# Substitutions in an antibody Fv against a (2Fe-2S)-binding protein

Target, a (2Fe-2S)-binding protein from Pseudomonadota: MRIDRCVCKGRTFAELLALGATMDFDPDLVALATGASLDCGTCRPWLERALRERRPCFEPAVGSHPQGAALLAHFGAGRCG

Starting Fv, numbered sequentially along each chain: VH: QVQLVQSGGGLVKPGGSLRLSCAASGFTLSNTPMSWIRQAPGKGLEWVSDIEPDGSDIEYADFVKGRLTISRDNVKNSMYLHMNSLRVEDTAVYYCARRVRMFAVWGQGTLVTVSA VL: EIVMTQSPGTLSLSPGETATLSCRASQMASSVRAAWYQQRRGQAPRLLIYGIKYRFTDTPDRFRGSGSGTDFILTISRLEPEDFAVYYCQYTSRRSATFGQGTKLEIK

Predicted complex (target, then binder):
């Protein structure tokens, strides 16, 4: 599956990383500025990881994650480009 | 659209109990840290308690430990403050708030009056 | 634990003036954990400034936050009638969220 955005706000991790560079990559500051992760919250752990690792996209295997089916339904299939 | 709607306050005698409710709309409460904050009449804001999304990290202010219990029902998209052994000094407006290190979304407040 | 102390307790000014509100932490405080709130009479508090200097949604640009270390400042330029309210600074730690005691900004 491809995880590269906060789906509920339509905000990509690439754009959130660009903003985060001005905010010490702090996930709470980025969330307050954009609304990202604040509505449904499903992307929050991935947003935190994206900002920590400076990484705009993740490809976790569905079968290797405890909630993989739910994450696939939320984020969708695909690969990082 | 995004809001917190509170209920459950009222007048109670010292030693009594109340349950305050905080229902979320426009967002999913289950993935959001939440807090209770109170304000005595004419006084400042006091943090009361926090609960993390998974319920594993719950903190209370020292002045309420052992008497108040915060909980969450993610199916009902609601948070609760269970108040026991109430004292006159617990008289305040109680706010629920969504915590993202800061409190960007507040409920309207619920008055709790503790009086003989 | 961190105690937040605000000064002055009350500030009396006229519309059009500039207000300077101070907040001091009892020990070194991270800017990412500092915030300012406005509370108008009869209303819930509302977030104005987070992370010391970032204006929250719908906060007018006349509100400016600054500070470092233990000292935090809220400056309100060109005061409007709706700005006369109580202001709270806040610091969030692992153990608690700590509010200052408030500064009442009142019309002269």
């Amino acid at each position: 599956m491809r995880i590269d955005r906060c789906v509920c706000k339509g905000r990509t991790f690439a754009e959130l990383l660009a903003l985060g560079a001005t905010m010490d990559f702090d996930p709470d500051l980025v969330a307050l500025a954009t609304g990202a992760s604040l509505d449904c919250g499903t992307c929050r752990p991935w947003l935190e990881r994206a900002l920590r690792e400076r990484r705009p996209c993740f490809e976790p295997a569905v079968g290797s994650h405890p909630q993989g089916a739910a994450l696939l339904a939320h984020f969708g299939a695909g690969r990082c480009g | 659209q995004v809001q917190l709607v509170q209920s459950g306050g009222g007048l109670v005698k010292p030693g009594g109990s109340l349950r305050l409710s905080c229902a979320a709309s426009g967002f999913t409460l289950s993935n959001t840290p939440m807090s209770w904050i109170r304000q005595a009449p004419g006084k400042g804001l006091e943090w009361v308690s926090d609960i993390e999304p998974d319920g594993s990290d719950i903190e209370y202010a020292d002045f309420v430990k052992g008497r108040l219990t915060i909980s969450r029902d993610n199916v009902k998209n609601s948070m609760y403050l269970h108040m026991n052994s109430l004292r006159v000094e617990d008289t305040a407006v109680y706010y629920c708030a969504r915590r993202v290190r800061m409190f960007a979304v507040w409920g309207q407040g619920t008055l709790v009056t503790v009086s003989a | 634990e961190i105690v937040m102390t605000q000064s002055p307790g009350t500030l009396s000014l006229s519309p059009g003036e500039t207000a300077t509100l101070s907040c001091r932490a009892s020990q070194m405080a991270s800017s990412v954990r500092a915030a300012w709130y406005q509370q108008r009479r009869g209303q819930a508090p509302r977030l104005l400034i987070y992370g010391i200097k970032y204006r929250f949604t719908d906060t007018p640009d006349r509100f400016r936050g600054s500070g470092s270390g233990t000292d935090f400042i809220l400056t309100i330029s060109r005061l409007e009638p709706e700005d006369f309210a109580v202001y709270y600074c806040q610091y969030t730690s692992r153990r608690s969220a700590t509010f200052g005691q408030g500064t009442k900004l009142e019309i002269k």

Every structure and outcome here comes from prediction, and nothing has been measured.

## Light-chain Y50->Q

Light-chain Y50->Q, in the framework, is inferior by the score to the starting design. The tyrosine rests against target L29 and L32 and hydrogen-bonds to the backbone of target A33. Glutamine can form hydrogen bonds but has no broad ring to lay against leucines, which may be the cost. The mutant cannot be placed reliably, so its contacts are unknown. The starting design remains the incumbent.

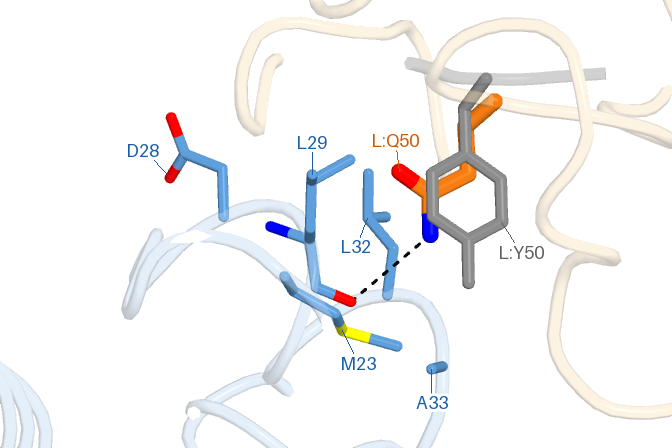
Light-chain Y50->Q, with the old side chain in gray, the new one in orange, and target M23, D28, L29, L32 and A33 in blue. The close-ups each come from a single predicted structure, whose polar contacts are dashed; only those that persist from model to model count as bonds in the text.

## Light-chain Y50->L

With light-chain Y50->L, the modelled interaction is essentially unchanged. Leucine still meets target L32 but gives up target L29 and the hydrogen bond to A33. Meanwhile, heavy-chain M102 picks up target L29, and heavy-chain V100 loses target L38. Set beside glutamine, this suggests that hydrophobic bulk matters more here than hydrogen bonding. The incumbent keeps its tyrosine.

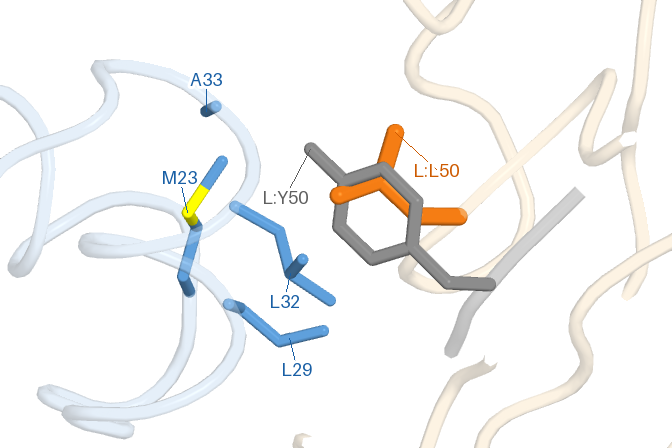
Light-chain Y50->L beside target M23, L29, L32 and A33.

## Heavy-chain T28->D and light-chain G51->T

Pairing heavy-chain T28->D in CDR-H1 with light-chain G51->T in CDR-L2 weakens the modelled interaction, and both are dropped. In the incumbent, heavy-chain T28 makes a backbone-to-backbone hydrogen bond with target D39, while light-chain G51 grazes target L29. The mutant has no dependable pose. The new aspartate might repel target D39, or threonine might crowd a space that suits glycine, but the pair cannot separate these possibilities.

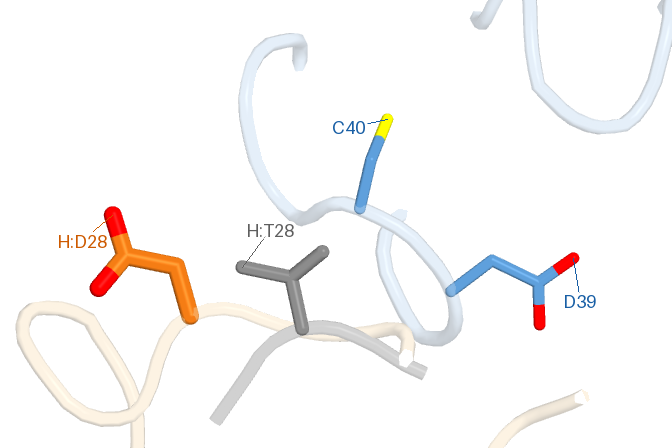
Heavy-chain T28->D beside target D39 and C40.

## Heavy-chain T28->I and light-chain Y54->F

The mutant carrying heavy-chain T28->I and light-chain Y54->F is superior by the score and becomes the incumbent. Isoleucine preserves the backbone hydrogen bond with target D39, which needs no polar side chain, and adds packing against target C40. In CDR-L2, phenylalanine lacks the hydroxyl and so loses the bond to the backbone of target T22, but its ring still lies against target M23 and L29. The added nonpolar contact is a plausible source of the gain, though the substitutions arrive together.

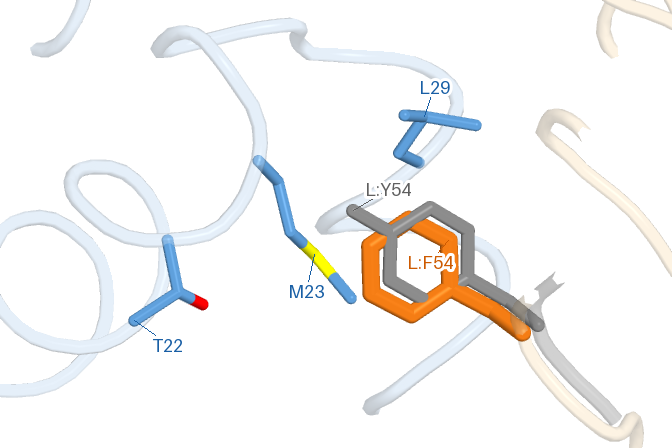
Light-chain Y54->F with target T22, M23 and L29.

## Heavy-chain G26->K and R101->Y

With heavy-chain G26->K and R101->Y, the modelled interaction gets weaker, and the incumbent stands. Heavy-chain G26 only brushes target D39, whereas heavy-chain R101, in CDR-H3, forms salt bridges with target D26 and D28 and also packs against the latter. Tyrosine cannot supply that positive charge, and replacing glycine could strain CDR-H1. Either may contribute, and the mutant's placement is too uncertain to show what happens.

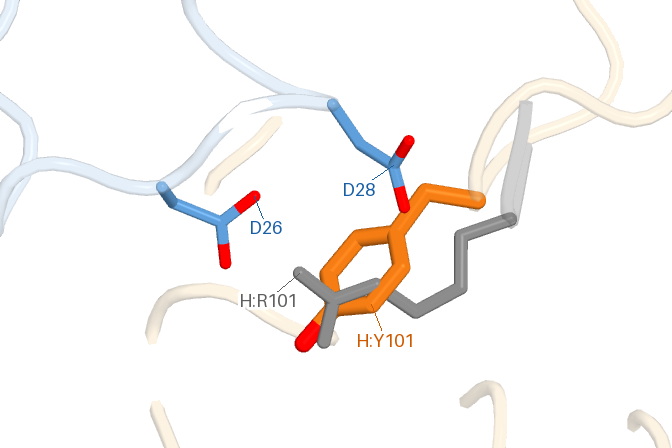
Heavy-chain R101->Y near target D26 and D28.

## Heavy-chain M102->F

Heavy-chain M102->F strengthens the modelled interaction and is carried forward. Both side chains at this CDR-H3 position lean on target L32. Elsewhere, heavy-chain N31 gains packing with target C40, while heavy-chain R98 loses packing with target L38. This lone substitution earns the credit, although the contacts give no clear reason. Perhaps a rigid ring fits the leucine better than flexible methionine does.

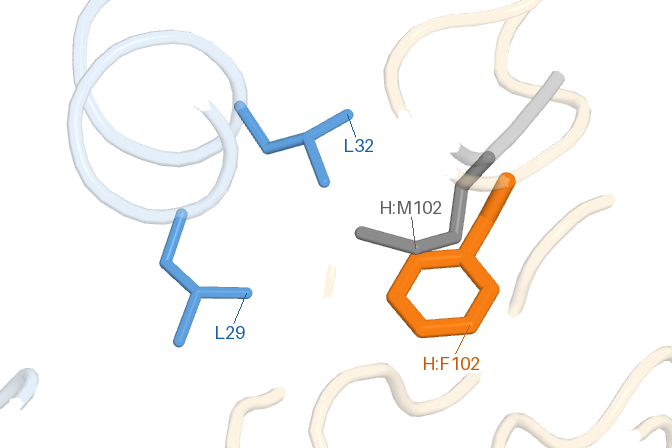
Heavy-chain M102->F with target L29 and L32.

## Light-chain V32->N and I52->A

Together, light-chain V32->N and I52->A are superior by the score, and both enter the incumbent. The CDR-L1 valine only skims target D24, D26 and L29. Asparagine hydrogen-bonds to target D24 and settles against L29, its amide offering the acidic side chain a partner that valine cannot. Light-chain position 52 has no lasting target contact before or after.

Heavy-chain R98 also regains packing with target L38, light-chain Y50 adds packing with target A33, and heavy-chain N31 loses packing with target C40. The new hydrogen bond is an appealing explanation, but an indirect effect of the alanine remains possible.

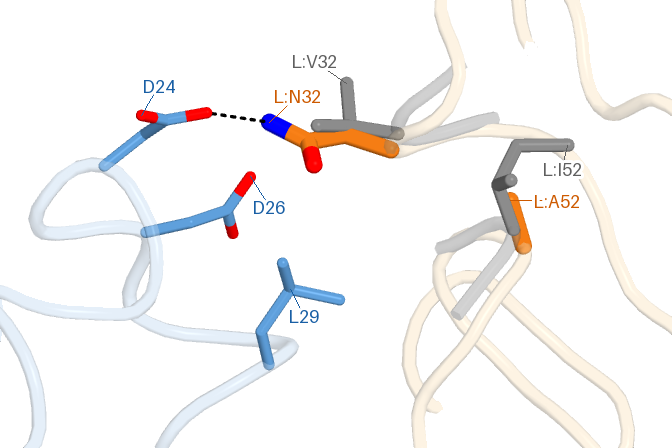
Light-chain V32->N and I52->A, shown with target D24, D26 and L29.

## Heavy-chain N31->S

Heavy-chain N31->S is about level with the incumbent by the score and is not kept. Asparagine hydrogen-bonds to the backbone of target C40 and sits against G41, while the shorter serine makes only glancing contact with target L38 through G41. The backbone bond between heavy-chain I28 and target D39, which comes and goes among the models, reappears and may offset the loss.

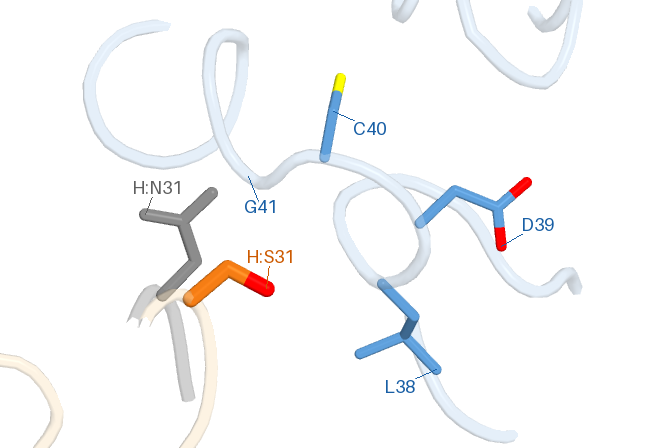
Heavy-chain N31->S alongside target L38, D39, C40 and G41.

## Heavy-chain V100->G

Heavy-chain V100->G is inferior by the score, so valine stays. Its branched side chain nestles among target D28, L32 and L38, whereas glycine holds no persistent contact. Light-chain F56 also loses target L32. A new salt bridge from heavy-chain R98 to target D39 and packing of light-chain Y50 against target M23 do not make up the difference. Glycine probably leaves a hydrophobic gap, and it may also loosen CDR-H3.

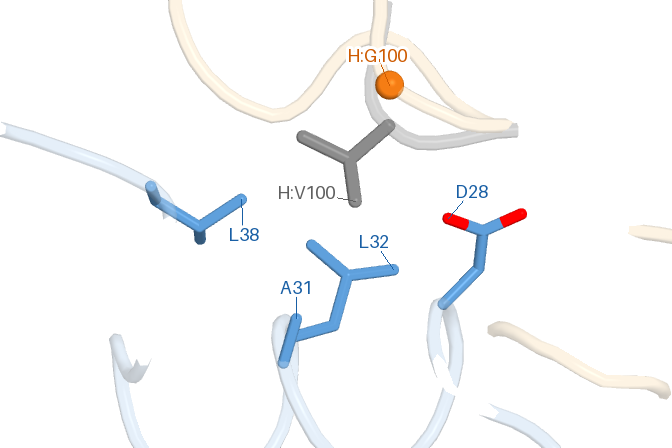
Heavy-chain V100->G with target D28, A31, L32 and L38.

## Heavy-chain A104->D

With heavy-chain A104->D, the modelled interaction gets stronger, giving a new incumbent. Alanine scarcely reaches target L32, while aspartate packs against it. Heavy-chain F27 gains packing with target D39, heavy-chain I28 recovers its backbone bond to that residue, and light-chain Y50 reaches target M23. Aspartate is an unusual partner for leucine and forms no salt bridge with the target, so the benefit may come from its extra reach or from a shift in how the loops sit.

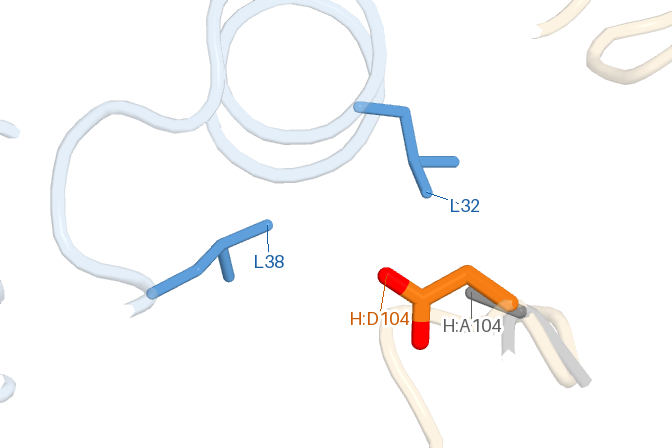
Heavy-chain A104->D near target L32 and L38.

## Heavy-chain S30->R and light-chain K53->S

Combining heavy-chain S30->R with light-chain K53->S leaves the modelled interaction much as it is, and neither is retained. These positions in CDR-H1 and CDR-L2 make no consistent target contact with the old or new side chains, which probably explains why the charge changes matter little. Light-chain N32 loses its packing against target L29 without an evident net cost.

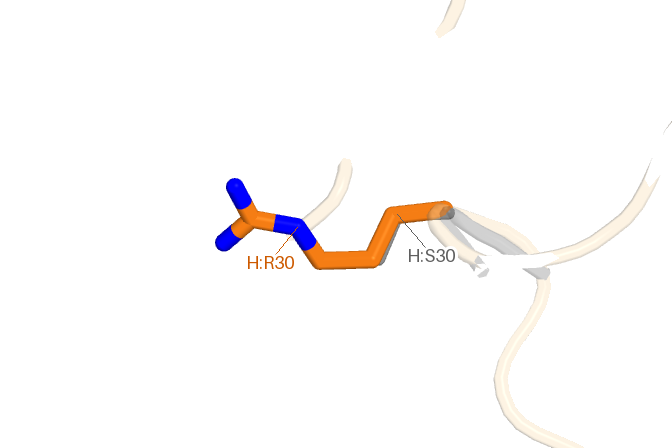
Heavy-chain S30->R, with no target residue near enough to draw.

## Heavy-chain T32->A

Heavy-chain T32->A is comparable by the score, and the incumbent is unchanged. Neither threonine nor alanine engages the target steadily, and no other contacts shift. Although the neighboring heavy-chain N31 bonds to the target, the threonine's hydroxyl and methyl groups appear dispensable.

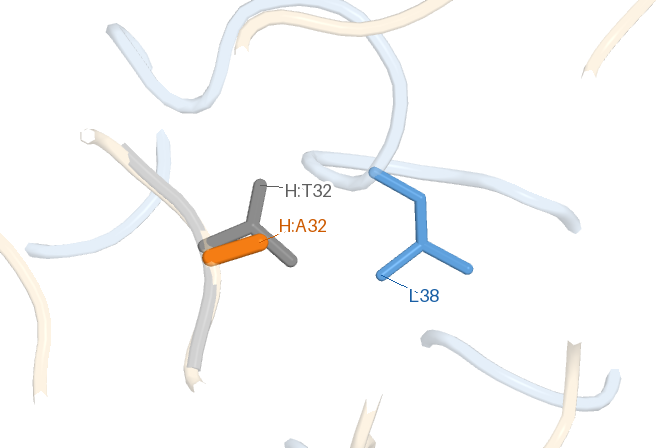
Heavy-chain T32->A with target L38.

## Heavy-chain N31->S and light-chain K53->S

Heavy-chain N31->S, now paired with light-chain K53->S, makes no appreciable difference to the modelled interaction. Serine again trades the hydrogen bond to the target C40 backbone for faint contact along target L38 through G41, and this time heavy-chain T32 gains packing with target L38. Light-chain position 53 remains uninvolved. The asparagine's bond thus looks replaceable in both backgrounds, though neither substitution is adopted.

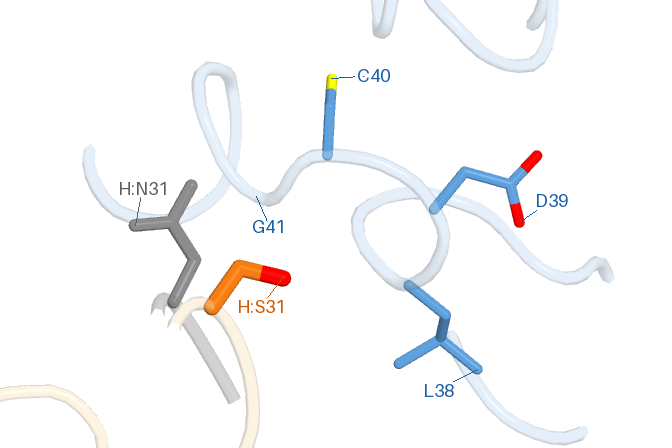
Heavy-chain N31->S next to target L38, D39, C40 and G41.

## Heavy-chain R101->K

Heavy-chain R101->K roughly ties the incumbent by the score, so arginine stays. Lysine keeps the salt bridge to target D26 and the packing against D28, but not the salt bridge to D28. Heavy-chain F102 also loses its packing with target L32. A long, positively charged side chain seems sufficient beside these aspartates, a reading consistent with the earlier tyrosine mutant, although that one carries a second substitution.

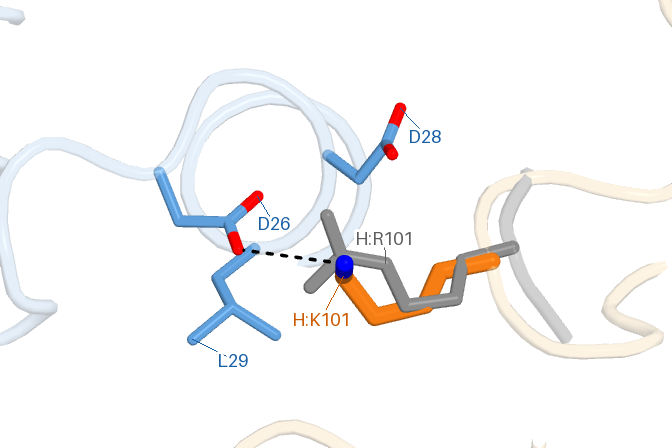
Heavy-chain R101->K with target D26, D28 and L29.

## Heavy-chain S56->T and light-chain R94->D

With heavy-chain S56->T in CDR-H2 and light-chain R94->D in CDR-L3, the modelled interaction holds about steady. Neither position has a stable target contact in either design. Even a charge reversal is tolerated, presumably because it lies outside the contact surface. The incumbent takes neither substitution.

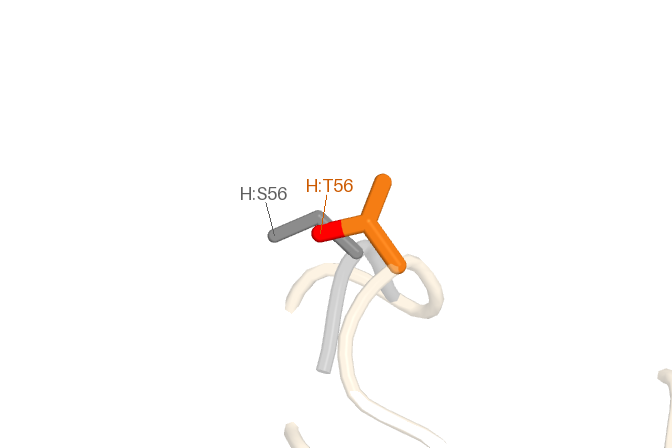
Heavy-chain S56->T, with no target residue within drawing range.

## Heavy-chain I58->T and light-chain R94->D

The mutant with heavy-chain I58->T and light-chain R94->D is on a par with the incumbent by the score and is set aside. Threonine makes this CDR-H2 site smaller and more polar, but neither substituted position engages the target before or after. These sites appear to offer little leverage on the interface.

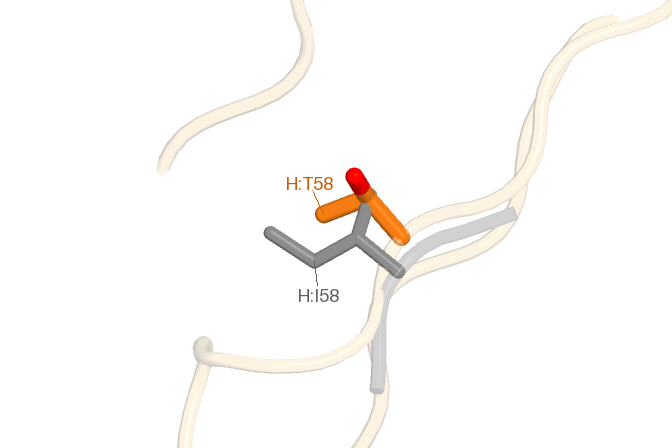
Heavy-chain I58->T, with no target residue close enough to appear.

## Light-chain F54->Y

Light-chain F54->Y, a return to the starting residue, leaves the modelled interaction about the same, and phenylalanine stays. Both rings lie against target M23, and tyrosine restores the hydrogen bond to the target T22 backbone. That bond may merely repay the cost of taking the hydroxyl out of water. The result hints that heavy-chain T28->I drives the earlier paired gain, although the background has since changed.

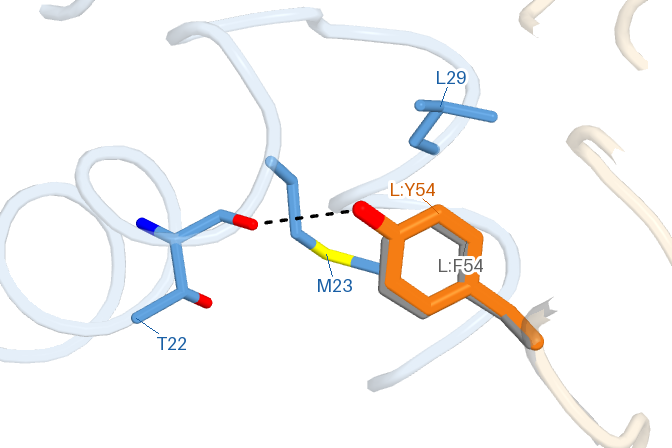
Light-chain F54->Y beside target T22, M23 and L29.

## The resulting design

The best design overall carries heavy-chain T28->I, M102->F and A104->D, with light-chain V32->N, I52->A and Y54->F. It is far superior to the start by the score, and its interface is predicted with moderate confidence.

Final Fv: VH: QVQLVQSGGGLVKPGGSLRLSCAASGFILSNTPMSWIRQAPGKGLEWVSDIEPDGSDIEYADFVKGRLTISRDNVKNSMYLHMNSLRVEDTAVYYCARRVRFFDVWGQGTLVTVSA VL: EIVMTQSPGTLSLSPGETATLSCRASQMASSNRAAWYQQRRGQAPRLLIYGAKFRFTDTPDRFRGSGSGTDFILTISRLEPEDFAVYYCQYTSRRSATFGQGTKLEIK

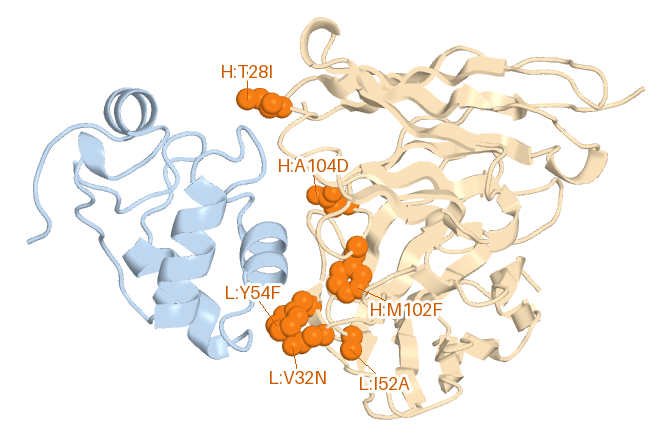
The whole final complex, with the target in pale blue, the binder in pale orange, and side chains that differ from the start as orange spheres.

## What this target wants from a binder

The predictions favor hydrophobic cover over the target's helical L29 and L32 and its loop residues M23 and L38. That means valine at heavy-chain 100, phenylalanine over methionine at heavy-chain 102, tyrosine or leucine at light-chain 50, and either tested aromatic ring at light-chain 54. Light-chain F56 also covers target L32, as does aspartate at heavy-chain 104, where it is preferred to alanine.

Around this patch, the models favor partners for the target's acids: arginine or lysine at heavy-chain 101 beside target D26 and D28, and probably a hydrogen-bond donor such as asparagine at light-chain 32 for target D24. The target loop from L38 to C40 is held through its backbone by heavy-chain R98, I28 and the replaceable N31, with packing from heavy-chain F27. A nonpolar side chain seems to suit heavy-chain 28.

The predictions disfavor glycine at heavy-chain 100 and glutamine at light-chain 50. Less certainly, because the evidence comes from paired substitutions, they argue against an acid at heavy-chain 28, losing the charge at heavy-chain 101, and enlarging heavy-chain G26 or light-chain G51. Mutants altered only at positions without target contact bring no predicted gain.